The target is a regulatory protein from the bacterium Pseudofrankia, possibly a single domain of it, and the binder is a nanobody of 113 residues.

Target sequence: MREIPVDPAAIVAAVVMGEPEASMYQGEHRANRDGVPLWEVQVTVAVAGSGASTLRVKVAAASAPRLTLGQPVSVVGLKALAWEMGSRHGLAFSAAEIRPVGAPAAGKRES

Starting nanobody: QVQLQESGGGLVQAGGSLRLSCAASGNPSSINYVGWYRQAPGKEREFVAAILGEDSLLYADSVKGRFTISRDNAKNTVYLQMNSLKPEDTAVYYCASLRNGYWGQGTQVTVSS

Predicted structure:
């Protein structure tokens, strides 16, 4: 088993660190097994009692998720996937959804 | 149920300094997950700085080296120290709880040239 679910109760807060980027391989936009395009979102995730780390999280979506720098989010269904290629190894992260938390009210417009 | 109140805004000359405060009330201990945002007239709200837990601080590139975010646990307050202010820093500044998405009312900062 190489796929490790992250306990959602451990994630206290998460913040988007940039615009979503298409997940590319050799010039092509990668897709999941169902043909849905993959996007990579950098997210800093704070874990209770442990601090924060910036993760590159893959999500499948028909179009780029609408997320911007500093956006507070919930990372739904976060999983770590252990990978190995020759003598190199690491963790890749994916999520079912990256969802905005308590979208701030738009400033009042006078007109 | 956290209430946030910003203060410390005002008019300042370019090159000057201001310190903004974000006082949290209601349930304590939310100040470890607070962000500062700003909105200039006719622009979208943008990220400025955030605290994400005990040792994780984030800054937008436009303020890095000039602004410092900090907290005082005894006062349940988050600060934004703003140095070397520029006219483009003119905006309403908001603090927000990153856990719950609650926002303060905002405090105006105006930087004159």
């Amino acid at each position: 088993m190489r796929e490790i679910p992250v306990d959602p109760a451990a994630i206290v807060a998460a913040v988007v660190m940039g615009e979503p980027e298409a997940s590319m391989y050799q010039g092509e936009h990668r897709a999941n097994r169902d043909g849905v395009p993959l996007w990579e979102v950098q997210v800093t995730v704070a874990v209770a009692g442990s601090g924060a780390s910036t993760l590159r999280v893959k999500v499948a979506a028909a179009s780029a998720p609408r997320l911007t720098l500093g956006q507070p989010v919930s990372v739904v269904g976060l999983k770590a996937l252990a990978w190995e290629m020759g003598s190199r190894h690491g963790l890749a992260f994916s999520a079912a959804e990256i969802r905005p938390v308590g979208a701030p009210a738009a400033g009042k417009r006078e007109s | 149920q956290v209430q946030l109140q910003e203060s410390g805004g005002g008019l300042v000359q370019a090159g000057g300094s201001l310190r903004l405060s974000c006082a949290a009330s209601g349930n304590p201990s939310s100040i470890n997950y607070v962000g500062w945002y700003r909105q200039a007239p006719g622009k979208e709200r943008e990220f400025v700085a955030a605290i994400l837990g005990e040792d994780s601080l984030l800054y937008a590139d436009s303020v890095k080296g000039r602004f410092t975010i900090s907290r005082d646990n005894a006062k349940n307050t988050v600060y934004l120290q703003m140095n070397s202010l520029k006219p483009e820093d003119t905006a309403v500044y908001y603090c927000a709880s990153l856990r719950n998405g609650y926002w303060g009312q905002g405090t105006q900062v105006t930087v004159s040239s």

The site is a largely nonpolar stretch of the target's strands, including Val12 to Val16 and Thr44 to Ala46, bordered by the Leu69 to Pro72 loop and the C-terminal tail. Numbering runs sequentially along each chain and follows no antibody scheme. All structures and outcomes here are computed, and none has been confirmed by experiment. Each variant carries mutations in the nanobody and is compared with the template, the best design up to that point.

## L98F and G101P

What happens when CDR3 takes L98F and G101P? Computed binding goes down. Phe98 meets the same target residues as the leucine, Val15 and Pro72, while Pro101 rests against target Gly102. The nanobody moves and its Leu52 loses target Ala46, so the added bulk and stiffness may fit poorly.

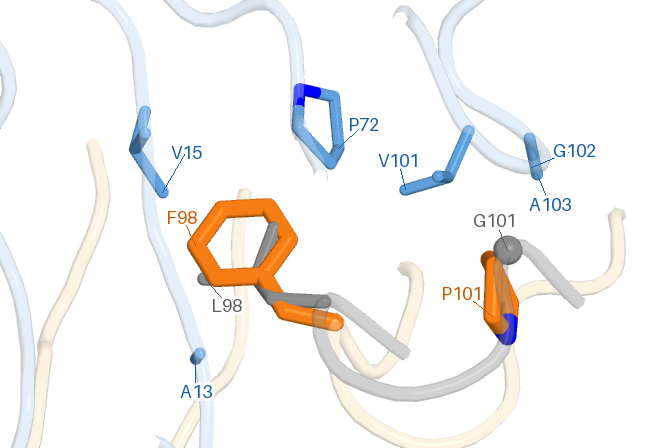
L98F and G101P near target Val15, Pro72 and Gly102, with old side chains in gray, new ones in orange and target residues in blue. Only one of the repeated predictions is pictured each time, with dashes for its possible hydrogen bonds; the text follows the consensus of the predictions, so the two can differ.

## Y33V and S56L

How does Y33V in CDR1 fare with S56L in CDR2? Predicted binding is greatly reduced. Tyr33 lay across target Val12, Ala13 and Ala46, and the shorter valine only grazes the two alanines. Leu56 trades a hydrogen bond to the backbone of target Ala52 for nonpolar contact with it and Thr44, and the binder slips.

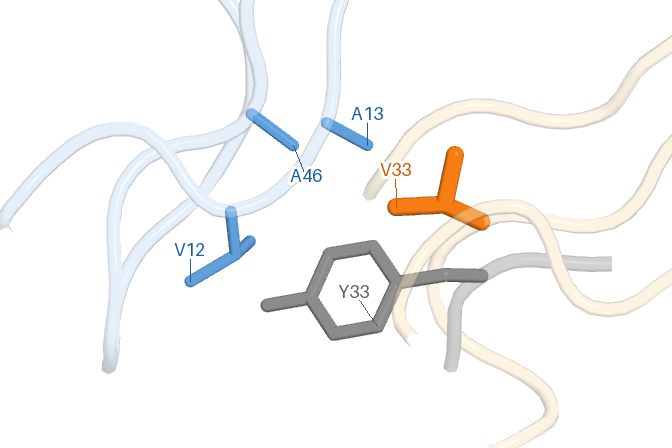
Y33V beside target Val12, Ala13 and Ala46.

## L98Q and N100G

What do L98Q and N100G do in CDR3? The variant is more likely to bind, by the model, and becomes the template. Gln98 gives up the leucine's hold on target Val15 and Pro72, and Gly100 makes no lasting contact. The binder resettles: its Asn32 reaches target Val12, and its Tyr33 leaves Val12, Ala13 and Ala46 to cover Val15 and Pro72 and hydrogen-bond to the Gly70 backbone. Removing the leucine plausibly frees that spot for the tyrosine, though the glycine may contribute too.

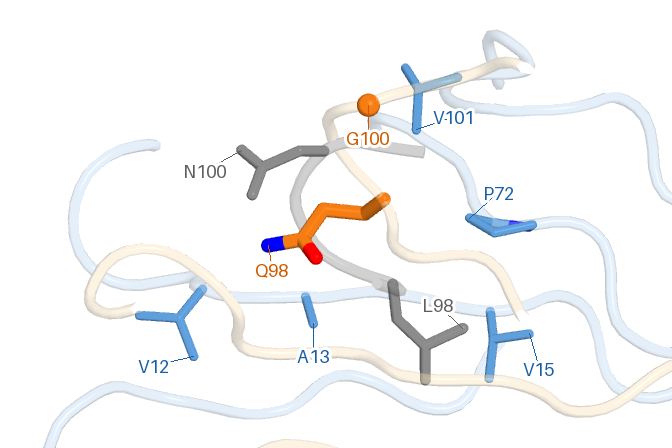
L98Q and N100G with target Val12, Val15 and Pro72.

## Y33F and Q98L

What follows from Y33F together with Q98L, the starting residue? The result is far inferior by the score. Phe33 lacks the hydroxyl to bond with target Gly70, and its ring falls back onto Val12, Ala13 and Ala46 while Leu98 takes Pro72. This resembles the starting arrangement, and either mutation could be responsible.

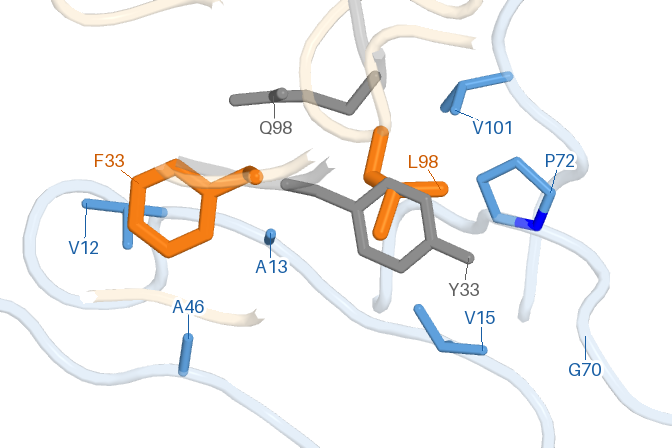
Y33F and Q98L among target Val12, Ala13, Ala46, Gly70 and Pro72.

## L52H and Q98W

Is there room for L52H in CDR2 and Q98W in CDR3? The pair is computed to be strongly unfavorable, and the model cannot place the binder reliably. Leu52 had touched target Ala46, and Gln98 sat lightly by Pro72. A polar ring at the first position or a bulky one at the second could disturb the fit.

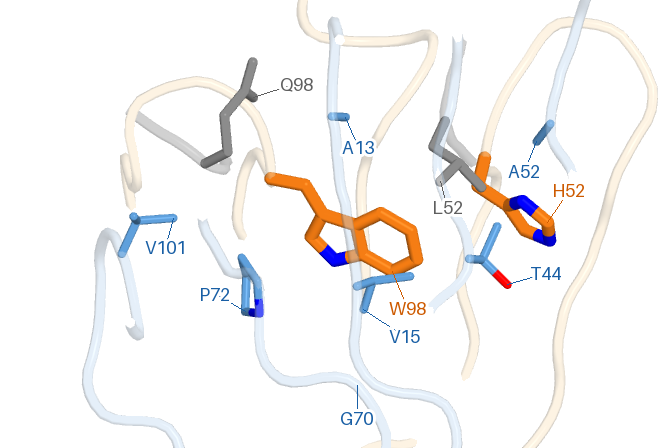
Q98W and L52H near target Val15, Thr44 and Pro72.

## G53Y and G101A

What if two glycines gain side chains, through G53Y in CDR2 and G101A in CDR3? Predicted binding is reduced. Tyr53 reaches target Val12 and Ala48, Ala101 brushes the tail, and binder Leu52 and Leu58 both pick up target Val15. These added contacts do not explain the decline, though losing glycine's backbone freedom might.

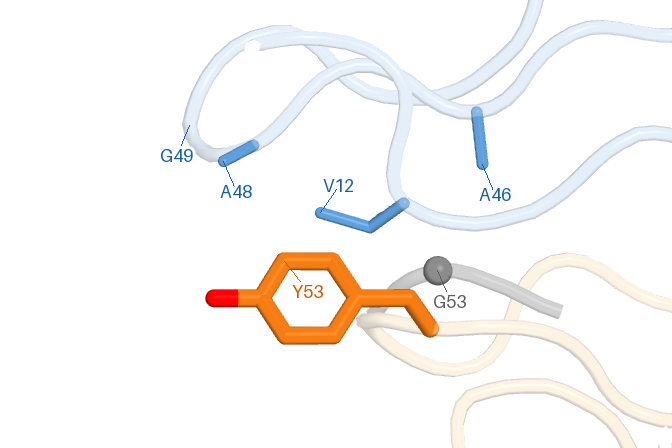
G53Y beside target Val12, Ala46 and Ala48.

## Y33F and A96V

How does Y33F behave alongside A96V in CDR3? Computed binding goes down sharply. Position 96 makes no stable target contact with either residue. Phe33 again abandons target Gly70, Val15 and Pro72 for Val12, Ala13 and Ala46, and binder Trp103 loses its hydrogen bond to target Pro104. Since the ring moves even with Gln98 present, the tyrosine hydroxyl probably helps hold it in place.

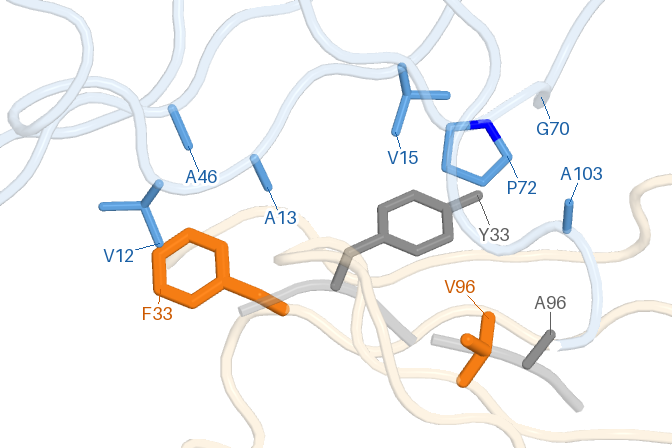
Y33F and A96V with target Val12, Ala13, Ala46 and Gly70.

## Y33P and G53Y

What comes of combining Y33P with G53Y? This variant is much less likely to bind, by the model, which finds no convincing arrangement. Proline offers neither the ring that covered target Val15 and Pro72 nor the hydroxyl near Gly70. It is the likelier cause, since Tyr53 did less harm with another partner.

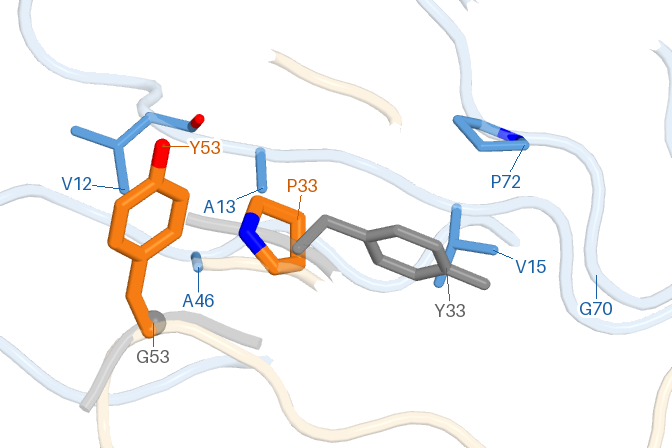
Y33P and G53Y, laid onto the template's pose, near target Val15, Ala46, Gly70 and Pro72.

## S56V and S97L

How does the template respond when two serines turn nonpolar, with S56V and S97L? Predicted binding is heavily reduced. Val56 sits more firmly on target Ala52, while Leu97 only skims Gly102, as the serine did. The binder reorients and its Trp103 loses the bond to the backbone of target Pro104, which may outweigh the small gain.

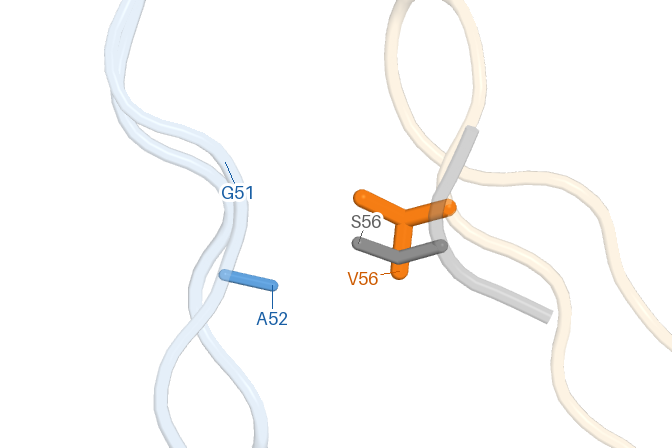
S56V next to target Gly51 and Ala52.

## Q98R and G101L

What is the effect of Q98R and G101L in CDR3? The combination is computed to be very unfavorable, with no dependable placement. Both old residues lay lightly against the target's tail around Gly102. Larger side chains may crowd that approach, and the arginine has no obvious acidic partner there.

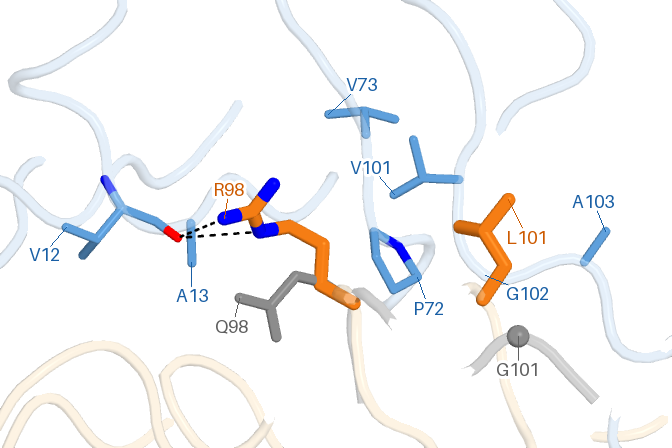
Q98R and G101L near target Pro72, Val101, Gly102 and Ala103.

## L58H and Y102R

Where do L58H in CDR2 and Y102R in CDR3 lead? Computed binding goes down. His58 keeps the leucine's contacts with target Met17 and Thr44, and Arg102, like the tyrosine, just brushes target Ala103. The contacts offer little explanation, although histidine may be a poorer match for methionine's nonpolar side chain.

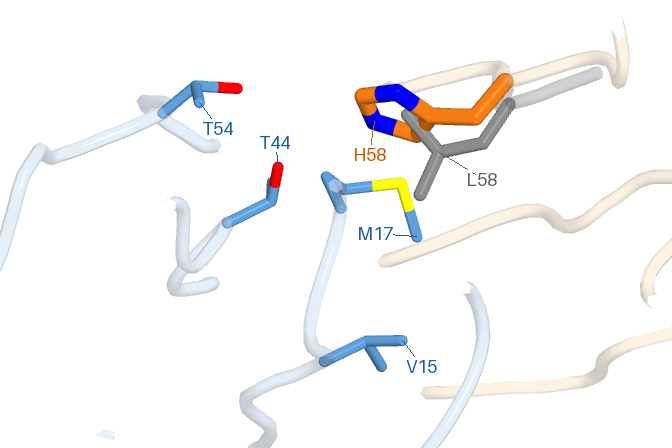
L58H beside target Val15, Met17 and Thr44.

## S56Y and G101T

What do S56Y and G101T bring? Predicted binding is improved, and this variant becomes the template. Ser56 hardly reached target Gly51 and Ala52, whereas Tyr56 spreads over Met17, Thr44 and Ala52. Binder Leu52 gains target Ala14, Val15 and Thr44, although binder Tyr37 loses some contact with Gly70. Thr101 touches the tail only lightly, so the broader CDR2 surface is the more plausible source of the gain, but the two mutations are not separated.

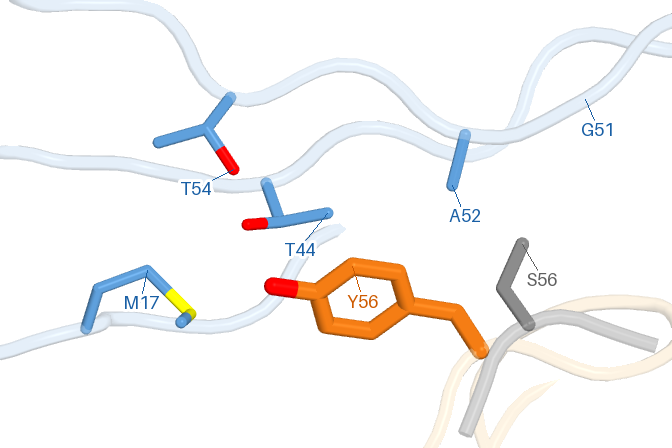
S56Y with target Met17, Thr44 and Ala52.

## L52F and Y56S

What if the ring moves along CDR2, by L52F and Y56S? The variant scores as far inferior. Phe52 keeps target Ala13, Val15 and Thr44 but misses Ala14 and Ala46, which the leucine reached. Ser56 lets go of target Met17 and Thr44, and binder Leu58 loses Val15. A ring at 52 apparently cannot stand in for one at 56.

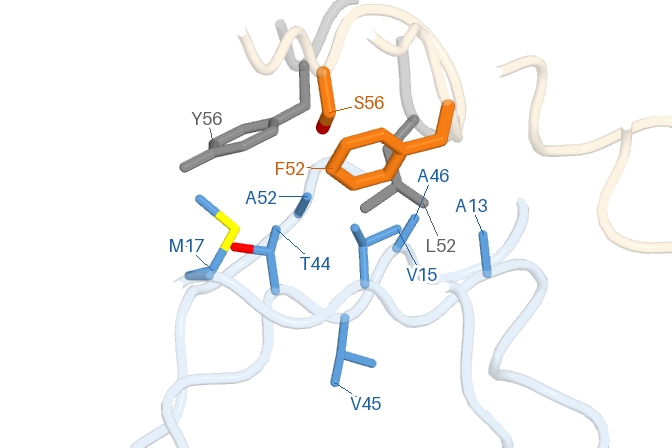
L52F and Y56S over target Ala13, Val15, Met17, Thr44 and Ala46.

## S97D and G100S

How do S97D and G100S play out in CDR3? By the model, the variant is less likely to bind. Asp97 loses the serine's faint contact with the tail, while Ser100 preserves the backbone hydrogen bond that Gly100 makes with target Ala103 in this template. Farther off, binder Leu52, Tyr56 and Leu58 lose target Ala14, Met17 and Leu69 respectively, suggesting that changes in CDR3 can loosen CDR2.

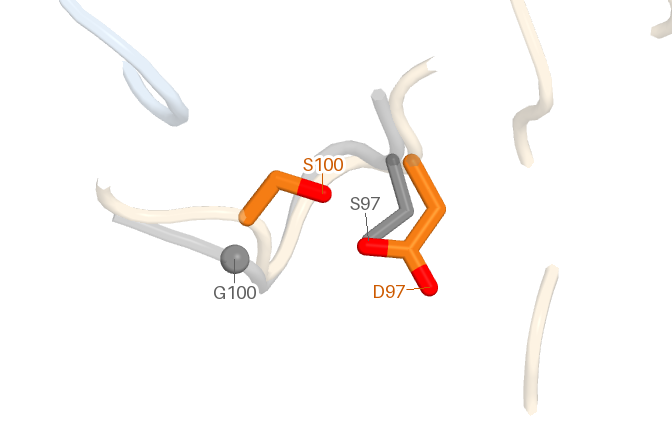
G100S and S97D, with no target residue close enough to be drawn.

## Y56S and Q98L

What happens when Y56S and Q98L restore two starting residues? Computed binding drops steeply. Ser56 retains only a faint touch on target Ala52, and Leu98 lacks the backbone hydrogen bond that Gln98 makes with target Gly102 in this template. Binder Tyr33 leaves target Val15 and Gly70 for Val12 and Ala46 despite keeping its hydroxyl, which supports the idea that leucine at 98 competes for its place.

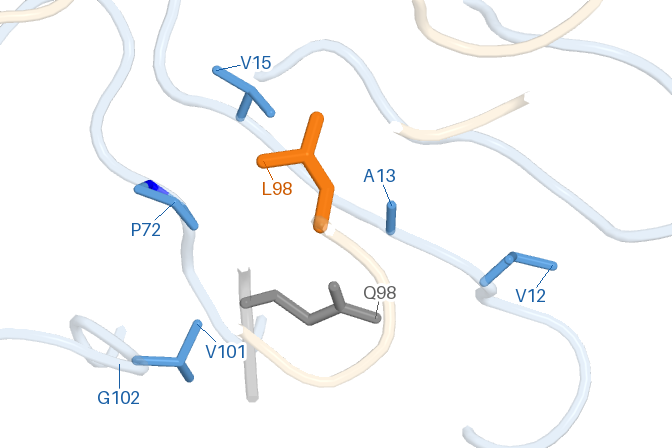
Q98L near target Val12, Val15, Pro72 and Gly102.

## N32M and L52T

What do N32M in CDR1 and L52T in CDR2 do together? They are computed to be highly unfavorable, leaving the binder's position uncertain. Asn32 had leaned on target Val12, and Leu52 spanned Ala13 to Val15, Thr44 and Ala46. Threonine is probably too short and polar for that patch, though the methionine may share the blame.

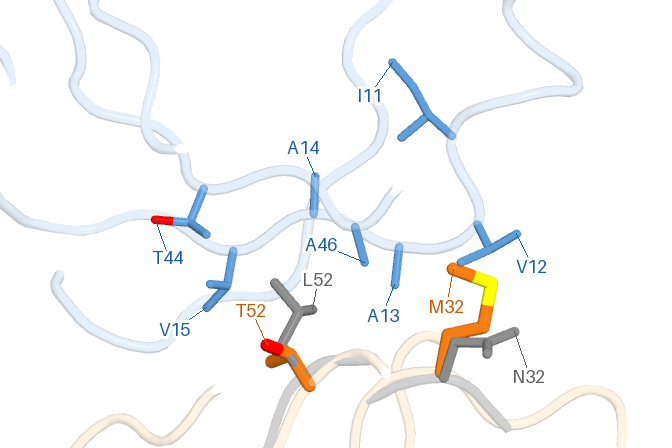
L52T and N32M, laid onto the template's pose, near target Val12, Ala13, Val15, Thr44 and Ala46.

## N32A and Y33K

How does CDR1 take N32A and Y33K? Predicted binding is severely reduced, and no trustworthy complex emerges. Alanine has less reach toward target Val12, and lysine puts a charge where the tyrosine ring covered Val15 and Pro72. That nonpolar surface would be expected to accommodate it poorly.

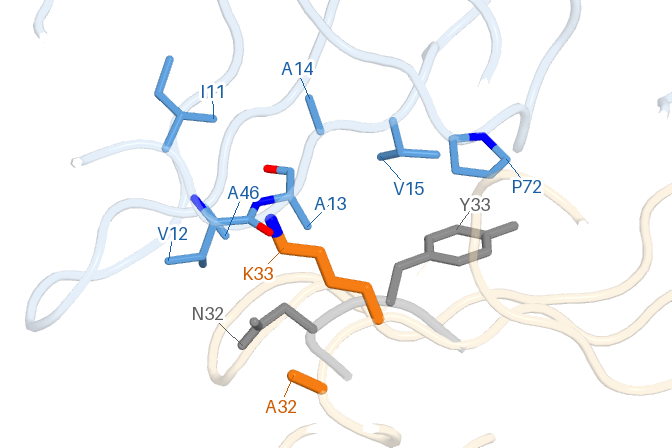
Y33K and N32A, laid onto the template's pose, near target Val12, Val15 and Pro72.

## Y56R and T101L

What results from Y56R with T101L? The design is far less likely to bind, by the model. Arg56 hydrogen-bonds to the backbone of target Ala52 but gives up Met17 and Thr44, and binder Leu52 loses target Ala14 and Val15. Leu101 presses more closely on target Gly102 and Pro104. The new contacts seem a poor exchange for the tyrosine's broad coverage.

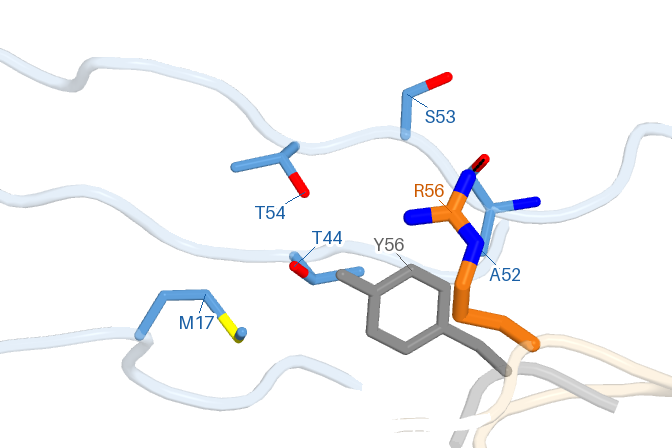
Y56R beside target Met17, Thr44 and Ala52.

## L52I and Y102K

What about L52I, a swap between isomers, paired with Y102K? Computed binding goes down a long way. Ile52 holds target Val15 and Thr44 but loses Ala13, Ala14 and Ala46, suggesting that the position of the branch matters. Lys102 also loses the tyrosine's contact with target Arg109, perhaps because like charges repel. A new hydrogen bond from binder Tyr56 to target Thr54 does not make up the difference.

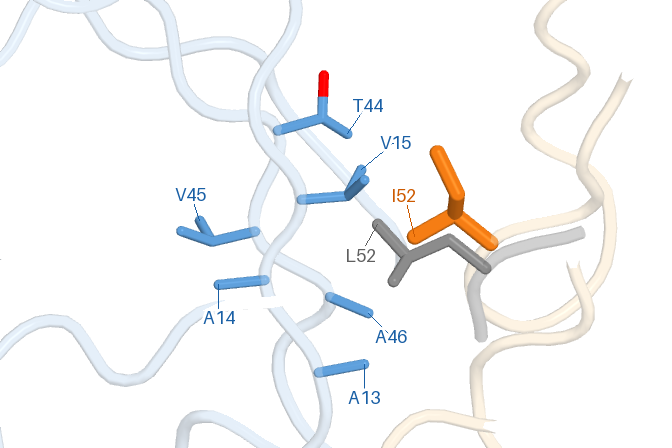
L52I over target Ala13, Ala14, Val15, Thr44 and Ala46.

## What the target wants

The best design carries S56Y, L98Q, N100G and G101T. It is far superior to the start by the score, and its interface is modelled with confidence.

Final nanobody: QVQLQESGGGLVQAGGSLRLSCAASGNPSSINYVGWYRQAPGKEREFVAAILGEDYLLYADSVKGRFTISRDNAKNTVYLQMNSLKPEDTAVYYCASQRGTYWGQGTQVTVSS

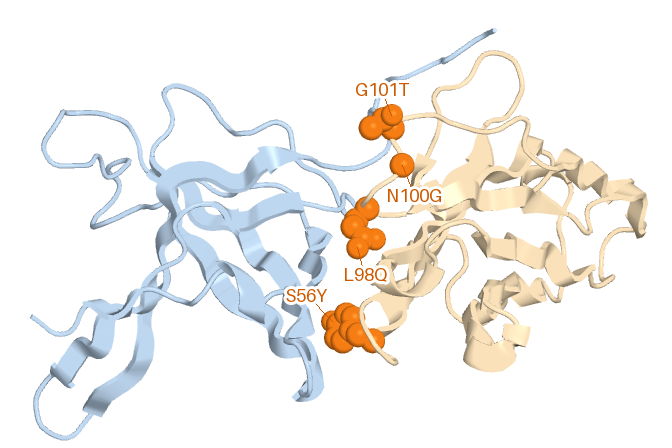
The final complex, with the target in pale blue, the binder in pale orange and the side chains that differ from the start as orange spheres.

The predictions favor close nonpolar coverage of the target's strands, held by hydrogen bonds to its backbone. Binder position 33 wants tyrosine, with its ring on target Val15 and Pro72 and a bond to Gly70, while neighboring Asn32 rests on target Val12. In CDR2, the preferred set is Leu52 across target Ala13 to Val15, Thr44 and Ala46, Tyr56 over Met17, Thr44 and Ala52, and Leu58 against Val15, Met17 and Leu69. Framework Tyr37 and Phe47 hold the target's loop at Gly70.

In CDR3, the model favors Gln98 and Gly100, whose backbones pair with target Gly102 and Ala103, followed by a modest side chain such as threonine at 101. Binder Tyr102 meets target Arg109, and binder Trp103 bonds to the backbone of target Pro104 and Gly107.

Because the mutations come in pairs, individual preferences remain inferences. Still, the predictions argue against replacing Tyr33 or Leu52, even with close relatives, against trading Tyr56 for a small or charged residue, and against leucine, aromatic rings or arginine at 98. Every variant that adds a charge is also computed to fare worse, and extra contacts seldom help when they displace the binder from this arrangement.